# Redesigning a nanobody against thioredoxin

The target is thioredoxin: MPKFLKNKDEFDTALSDAKAAKKWVVIDFTASWCGPCKMIAPKFEEMEKQFTNVAFYKIDVDDNDEVAEAQGISAMPTFKFFYDGVEEKSKTMKGANEAKLRSTLEEISK

The starting nanobody, numbered sequentially along its chain like the target: QVQLVESGGGLVQAGGSLRLSCAASGLSSNILGQGWFRQAPGKEREFVAAILGRGGTFYADSVKGRFTISRDNSKNTQYLQMNSLKPEDTAVYYCAARDANNTSRDIESYYWGQGTQVTVSS

The predicted pose of the binder on its target:
Amino acid sequence: MPKFLKNKDEFDTALSDAKAAKKWVVIDFTASWCGPCKMIAPKFEEMEKQFTNVAFYKIDVDDNDEVAEAQGISAMPTFKFFYDGVEEKSKTMKGANEAKLRSTLEEISK
Amino acid sequence: QVQLVESGGGLVQAGGSLRLSCAASGLSSNILGQGWFRQAPGKEREFVAAILGRGGTFYADSVKGRFTISRDNSKNTQYLQMNSLKPEDTAVYYCAARDANNTSRDIESYYWGQGTQVTVSS
């Protein structure tokens, strides 16, 4: 199960830990009131088990609205990708498109 | 102890407007999430709009551009302004809220109002 990052300190630590481990990070920005978020959540969990060289996290925008605001979250779900502590904005995905999410994970795992 | 009371529902012709209010009591000062849901007869309850503690807003695609959620923290009241109403908007509208004392991520664990009927006639 991907860990929920509950505040800015946990977000910063997650990026720092992944940087030290030389791993990509994918973060699922989600909400309990978001139907598409619920539908893709099991697939995100399965992908975590498949792509073990990527660090998977979740942020609930109700719990962690400071980071959600700072990250410019305007749609649910939003998936953001980070490497070496830096966001790769070209890989940001809005919406619950499983095939595109999987394709992006395959790209970064090569 | 926490109570949510909706008001402002009613009958309106297509193209009309209504403003729903949700007055809350017993919530902490740290509000984690607030929103509106609706349920039409024979259908599942569906998300309409949400407002976050920092003021960010989110809308279902079916209501974007027509509905606006807002909040007045001094009155512990949230509002749903519904414009350009369509018969498809006919439903019981429920407000929901989560505060710092409720740490669940399950929407069913939110505090829920009893609902207010909105009926849009053609």
């Amino acid at each position: 199960m991907p860990k929920f990052l509950k505040n800015k300190d946990e977000f910063d630590t997650a990026l720092s830990d992944a940087k030290a481990a030389k791993k990509w990070v994918v973060i699922d920005f989600t909400a309990s009131w978001c139907g598409p978020c619920k539908m893709i959540a099991p697939k995100f969990e399965e992908m975590e088990k498949q792509f073990t060289n990527v660090a998977f996290y979740k942020i609930d925008v109700d719990d962690n609205d400071e980071v959600a605001e700072a990250q410019g979250i305007s749609a649910m779900p939003t998936f953001k990708f980070f490497y070496d502590g830096v966001e790769e904005k070209s890989k940001t995905m809005k919406g619950a498109n499983e095939a595109k999410l999987r394709s992006t994970l395959e790209e970064i795992s090569k | 102890q926490v109570q949510l009371v909706e008001s402002g529902g009613g009958l309106v012709q297509a193209g009309g407007s209504l403003r729903l209010s949700c007055a809350a009591s017993g919530l902490s000062s740290n509000i984690l999430g607030q929103g509106w849901f609706r349920q039409a007869p024979g259908k599942e309850r569906e998300f309409v709009a949400a407002i976050l503690g920092r003021g960010g807003t989110f809308y279902a695609d079916s209501v974007k551009g027509r509905f606006t959620i807002s909040r007045d923290n001094s009155k512990n009241t949230q509002y749903l302004q519904m414009n350009s109403l369509k018969p498809e908007d006919t439903a019981v509208y429920y407000c929901a809220a989560r505060d710092a004392n409720n740490t669940s991520r399950d929407i069913e664990s939110y505090y829920w109002g009893q609902g207010t009927q909105v009926t849009v006639s053609s």

All structures and binding effects here are computed predictions, not measurements.

## Design 1: F58→L

F58→L is predicted to be a large regression from the starting design, which remains the working design. The binder's F58, in CDR2, rests against target W33, I73, S74 and M76. With leucine there, the model cannot place the binder reliably. A broad aromatic ring probably covers this largely nonpolar patch better than a smaller, branched side chain.

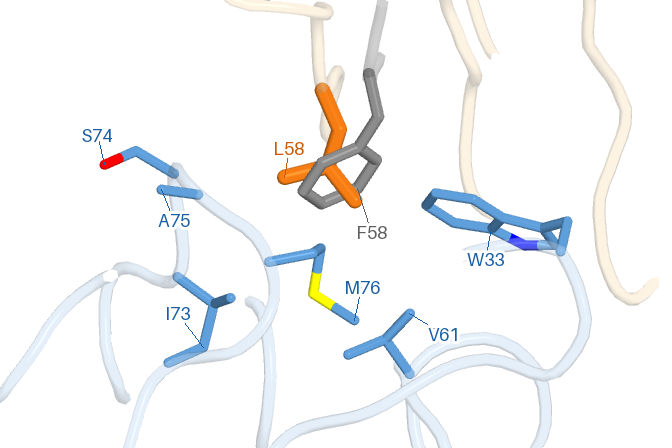
F58→L near target W33, I73, S74 and M76, with the old side chain in gray, the new one in orange and target residues in blue. Only one of the repeated predictions is pictured each time, with dashes for its possible hydrogen bonds; the discussion ignores those that don't recur across predictions.

## Design 2: G56→R

G56→R is likely to benefit binding, and it enters the working design. The CDR2 glycine has no lasting contact with the target. Arginine forms a salt bridge with target D65, lies against E69 and hydrogen-bonds to the backbone of I73. Its length and positive charge appear to suit this acidic helix, outweighing the loss of binder R54's backbone hydrogen bond to target D65 and binder F58's contact with target I73.

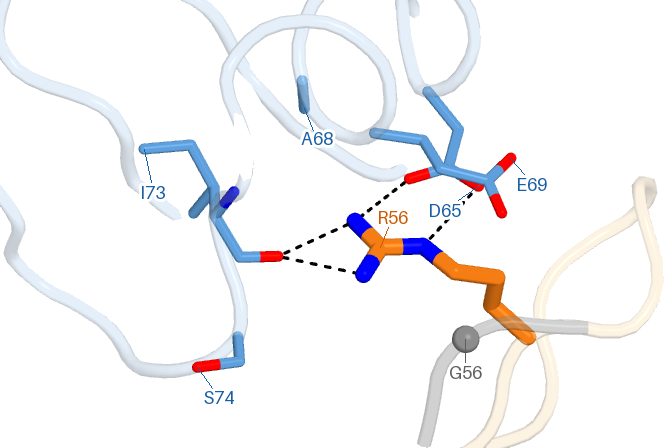
G56→R near target D65, E69 and I73.

## Design 3: R54→L/R56→K

On this prediction, R54→L/R56→K would make binding weaker, so both CDR2 arginines stay. Binder R54 forms salt bridges with target D65 and E69 and touches E66. Leucine keeps only D65, through packing and a backbone hydrogen bond. Lysine at binder position 56 preserves the charge but merely grazes target I73 and S74. Losing the salt bridges to the helix is a plausible cause, though neither substitution can be blamed alone.

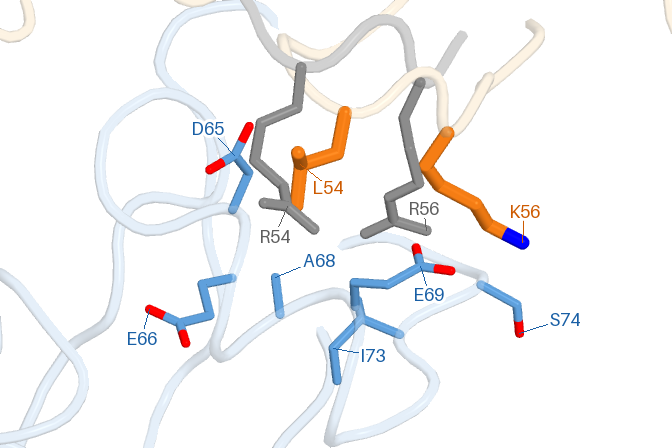
R54→L/R56→K near target D65, E66, E69, I73 and S74.

## Design 4: F58→L

F58→L, now made alongside binder R56, is expected to bind far more weakly than the working design and is dropped. This time leucine can be placed: it keeps target W33 and S74 but misses M76. Elsewhere, binder L32 loses target D62, while binder R105 and Y110 each give up a contact with target S32. The smaller side chain may change how the whole binder sits.

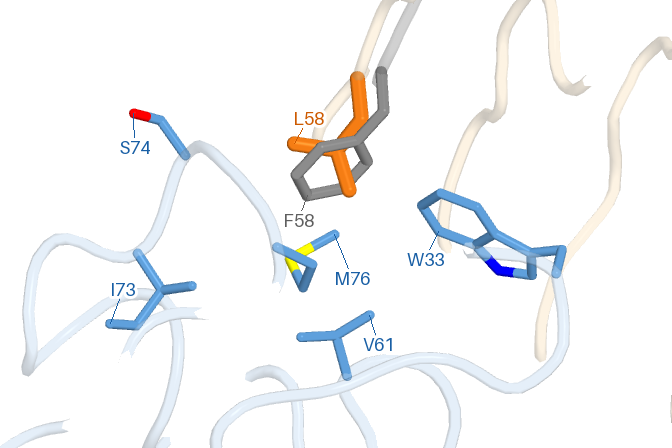
F58→L near target W33, S74 and M76.

## Design 5: N30→D

According to the structural model, N30→D leaves binding essentially unaffected, and the working design keeps asparagine. Neither side chain at this CDR1 position holds a contact with the target, so the added negative charge probably has little to attract or repel.

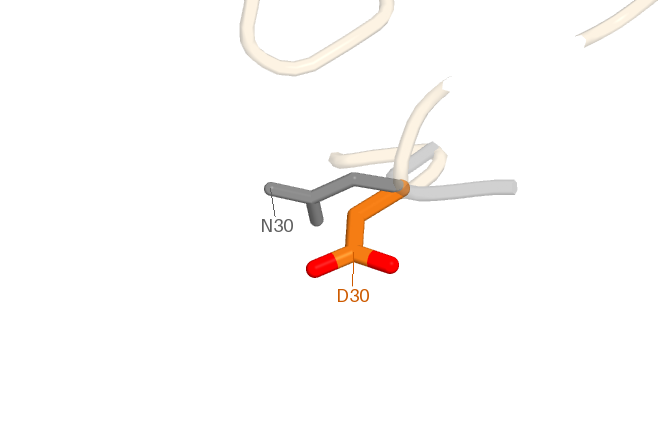
N30→D, with no target residue close enough to be drawn.

## Design 6: F58→H/Y110→S

F58→H/Y110→S is a large predicted step back, and it is discarded. Binder Y110, in CDR3, hydrogen-bonds to target S32 and D62 and also leans on S32. Serine retains a hydroxyl but has much less reach, while histidine puts a smaller, more polar ring where binder F58 meets target W33, S74 and M76. Either could matter, but the model finds no dependable binding arrangement to inspect.

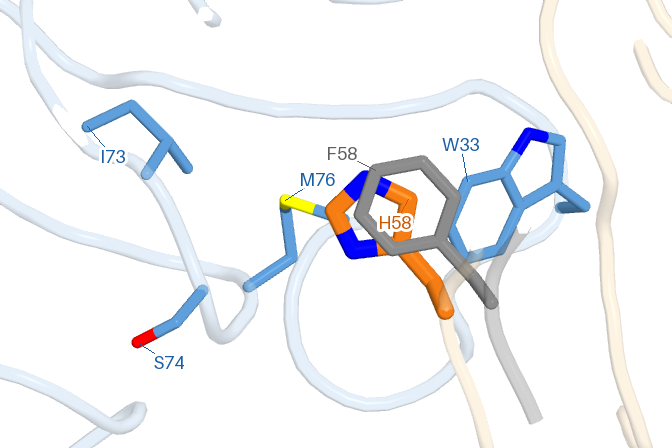
F58→H near target W33, I73, S74 and M76.

## Design 7: R56→I/Y110→H

R56→I/Y110→H is likely to be very detrimental to binding, so the working design stands. Isoleucine touches target A68 and E69, but its hydrocarbon side chain cannot reproduce arginine's bonds to D65 and I73. Histidine only brushes target S32, without tyrosine's hydrogen bonds. Binder R54 and F58 recover their original contacts with target D65 and I73, respectively, which apparently does not offset the losses in CDR2 and CDR3.

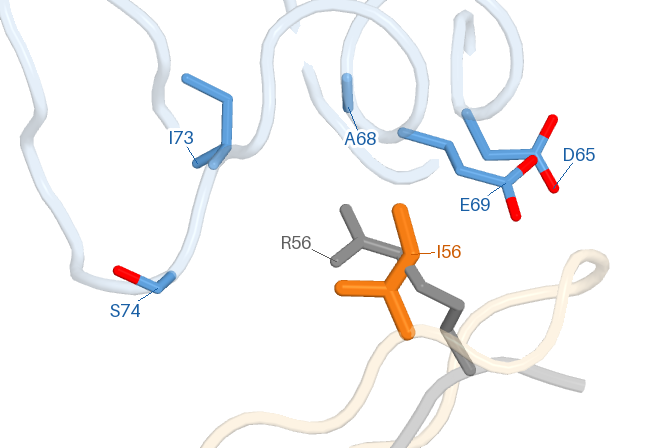
R56→I near target D65, A68, E69 and I73.

## Design 8: L32→D/Y110→L

By the model's estimate, L32→D/Y110→L would make binding much weaker, and neither substitution is kept. Binder L32, in CDR1, lies against target D62, so aspartate could bring like charges together. Leucine at binder position 110 lacks the hydroxyl to bond with target S32 and D62. Both explanations are tentative, since the predicted placement is unreliable.

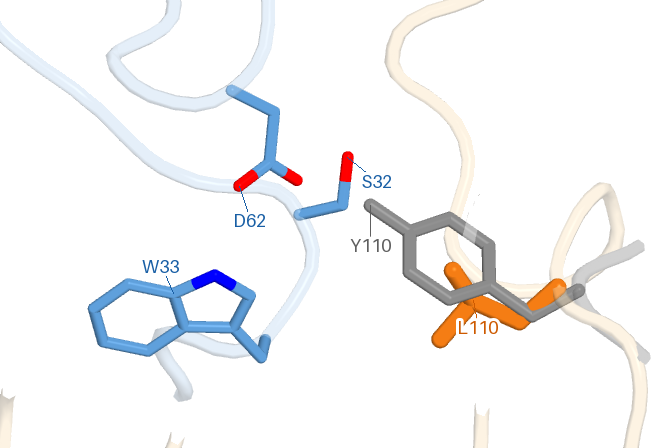
Y110→L near target S32, W33 and D62, with the variant laid onto the earlier design's pose.

## Design 9: G33→F/Q34→M

G33→F/Q34→M gives a binder predicted to bind more strongly, and it becomes the working design. In CDR1, binder G33 hardly reaches target D62, whereas phenylalanine settles against both D62 and target W33, plausibly filling space beside the tryptophan. Neither glutamine nor methionine at binder position 34 makes a stable target contact, but an indirect effect on the loop is possible, so credit belongs to the pair.

The predicted gain comes despite binder L32 leaving target D62, binder A50 leaving target W33, and binder R54 losing its salt bridge to target D65.

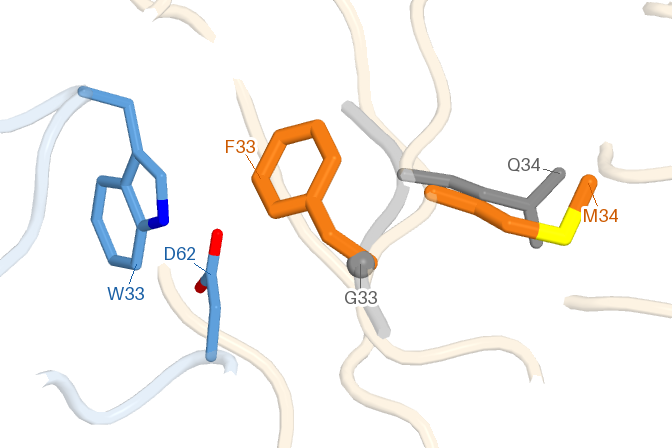
G33→F/Q34→M near target W33 and D62.

## Design 10: F58→I/Y110→L

In the structural model, F58→I/Y110→L sharply decreases binding, and it is set aside. Isoleucine retains target W33 but not S74 or M76. Leucine skims target S32 and W33 and loses the hydrogen bonds to S32 and D62. Binder R54 and R98 gain salt bridges to target D65 and D62, respectively, but these do not seem to make up for replacing the aromatic side chains.

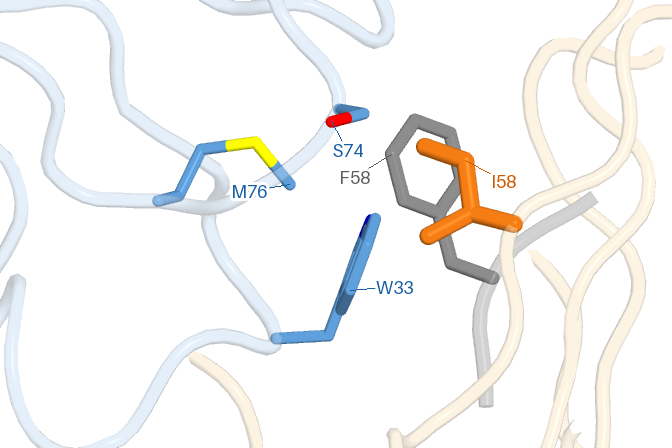
F58→I near target W33, S74 and M76.

## Design 11: F33→L/Y110→R

F33→L/Y110→R is predicted to fall far behind the working design and is not carried forward. Leucine still meets target W33 and D62, while arginine hydrogen-bonds to target S32 and forms a salt bridge with D62. Binder R54 and R98 also gain salt bridges. The contacts therefore do not explain this result, a reminder that added charge pairs need not mean better predicted binding.

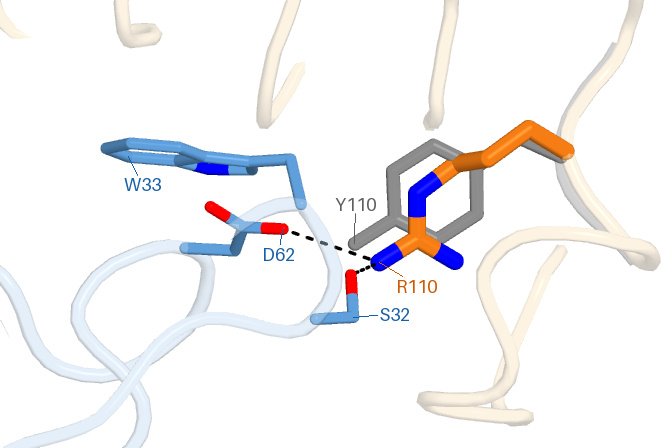
Y110→R near target S32, W33 and D62.

## Design 12: R98→K

R98→K is likely to be roughly neutral for binding, and arginine stays. Binder R98, in CDR3, forms salt bridges with target D60 and D63. Lysine keeps only D63, and binder R105 also loses its bridge to target D60. This suggests that a positive charge near D63 suffices here and that the D60 bridges add little.

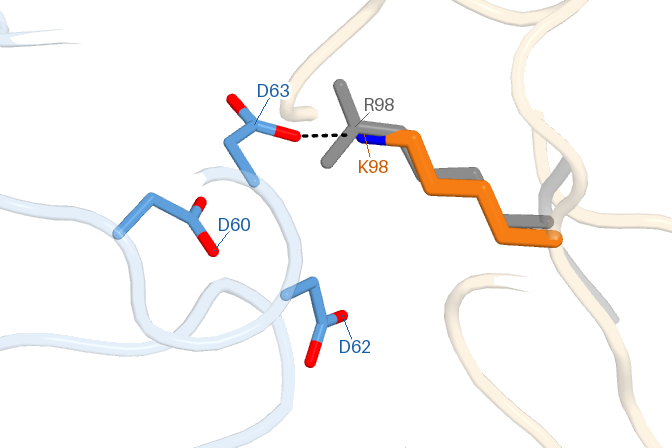
R98→K near target D60, D62 and D63.

## Design 13: F33→M/R56→M

On this prediction, F33→M/R56→M would leave binding about the same, so the working design is unchanged. Methionine at binder position 33 preserves the contacts with target W33 and D62. At position 56 it gives up arginine's polar bonds but lies along target A68, E69 and I73. The backbones of binder G53 and R54 now hydrogen-bond to target D65, and binder A50 returns to target W33. These gains may compensate, suggesting that a long side chain at 56 can serve without a charge, at least in this pairing.

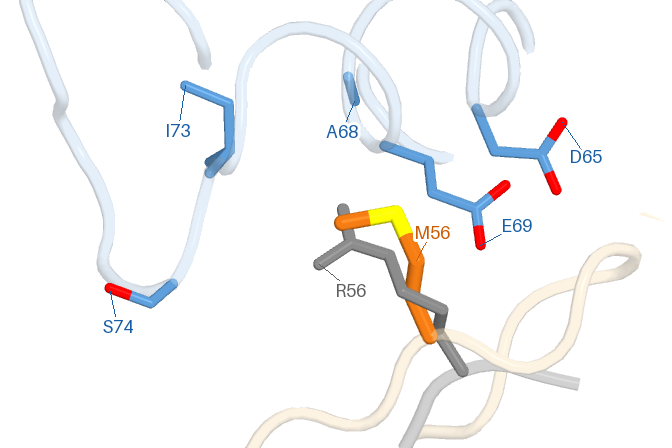
R56→M near target D65, A68, E69 and I73.

## Design 14: F33→N/F58→N

With F33→N/F58→N, the binder is expected to bind far more weakly than the working design, which is retained. Both phenylalanines lie against target W33, and asparagine replaces each with a small polar amide. The model cannot settle on a placement, consistent with the tryptophan needing nonpolar neighbors.

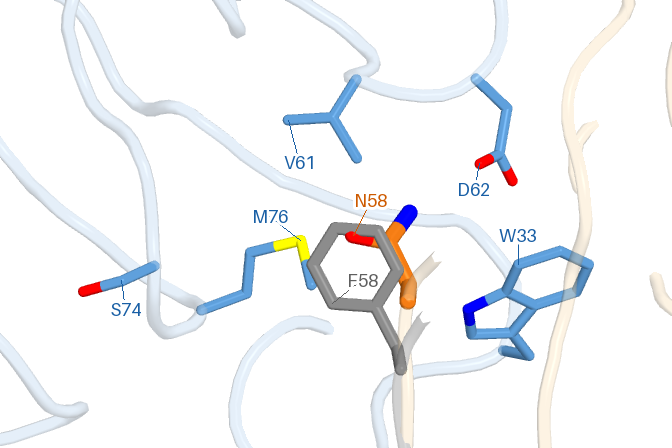
F58→N near target W33, S74 and M76.

## Design 15: F58→M/I107→L

The structural model indicates that F58→M/I107→L decreases binding, and the pair is left behind. Methionine keeps target W33 and M76 but loses S74. Leucine in CDR3 touches target S32 and W33, as binder I107 does. Binder Y110 trades its hydrogen bond to target S32 for packing, while binder R105 gains a backbone bond there. The decline is milder than in the other designs replacing binder F58, perhaps because target M76 stays covered, though the second substitution clouds the comparison.

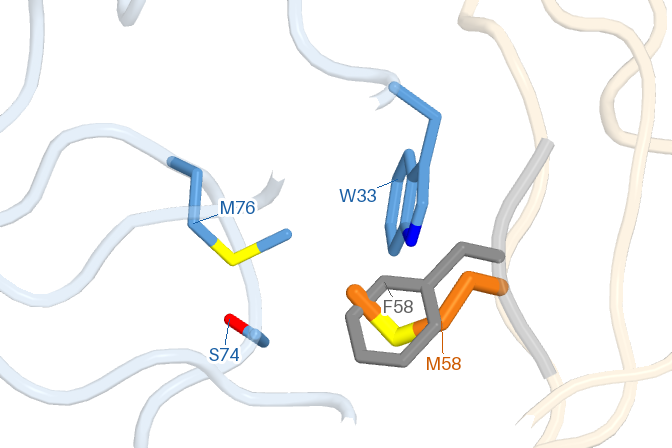
F58→M near target W33, S74 and M76.

## Design 16: R56→T

R56→T is a predicted regression, so arginine remains. Threonine only just reaches target E69 and loses the bonds to D65 and I73. Binder R54 regains its backbone hydrogen bond to target D65, while binder R105 loses its salt bridge to target D60. Threonine is probably too short to span the stretch that arginine and methionine both cover.

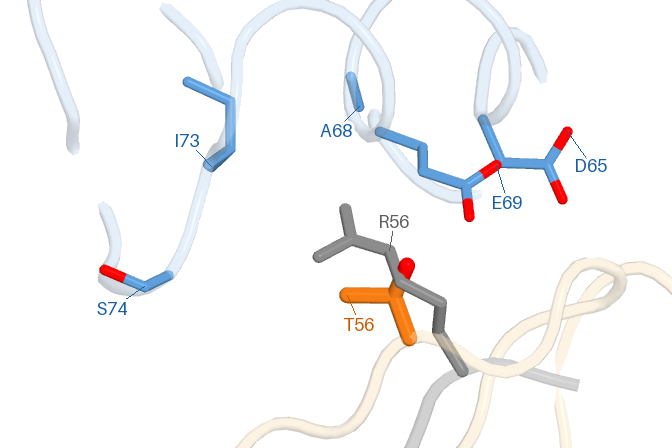
R56→T near target D65, E69 and I73.

## What this target wants from a binder

The best design overall is design 9, which carries G33→F/Q34→M/G56→R. It is predicted to bind far better than the start, with a confidently modelled interface.

Its sequence is: QVQLVESGGGLVQAGGSLRLSCAASGLSSNILFMGWFRQAPGKEREFVAAILGRGRTFYADSVKGRFTISRDNSKNTQYLQMNSLKPEDTAVYYCAARDANNTSRDIESYYWGQGTQVTVSS

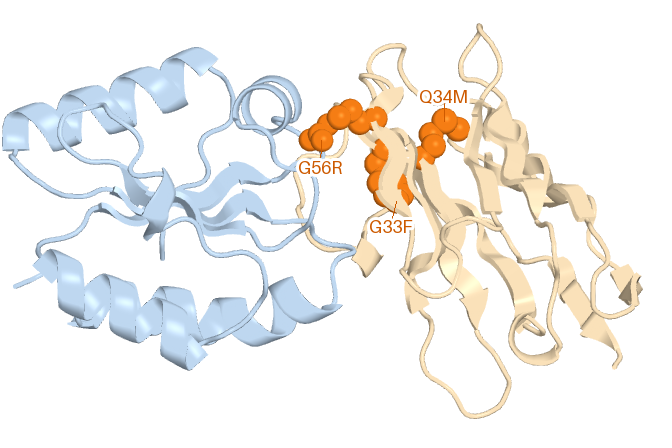
The whole final complex, with the target in pale blue, the binder in pale orange and the side chains that differ from the start as orange spheres.

The predictions favor large nonpolar side chains around target W33, supplied by binder F33, F58 and I107 and framework residues F37 and F47. Phenylalanine at binder position 58 has the clearest support: it also reaches target S74 and M76, and every design replacing it fares worse. Binder position 33 favors phenylalanine, introduced together with M34, and tolerates methionine in the pairing tried.

Along the target's acidic surface, the predictions favor long, mostly positive side chains. Binder R54 and R56 face the helix carrying target D65 and E69, with binder L52 packed alongside, while binder R98 and R105 pair with target D60 and D63. Lysine can stand in at binder position 98, and reach toward target I73 may matter more than charge at 56. Tyrosine is favored at binder position 110, where it hydrogen-bonds to target S32 and D62, although its replacements all come with a second substitution.

The predictions argue against smaller or polar side chains at binder position 58, short ones at 56, and giving up the tyrosine at 110, even for a residue that offers a salt bridge.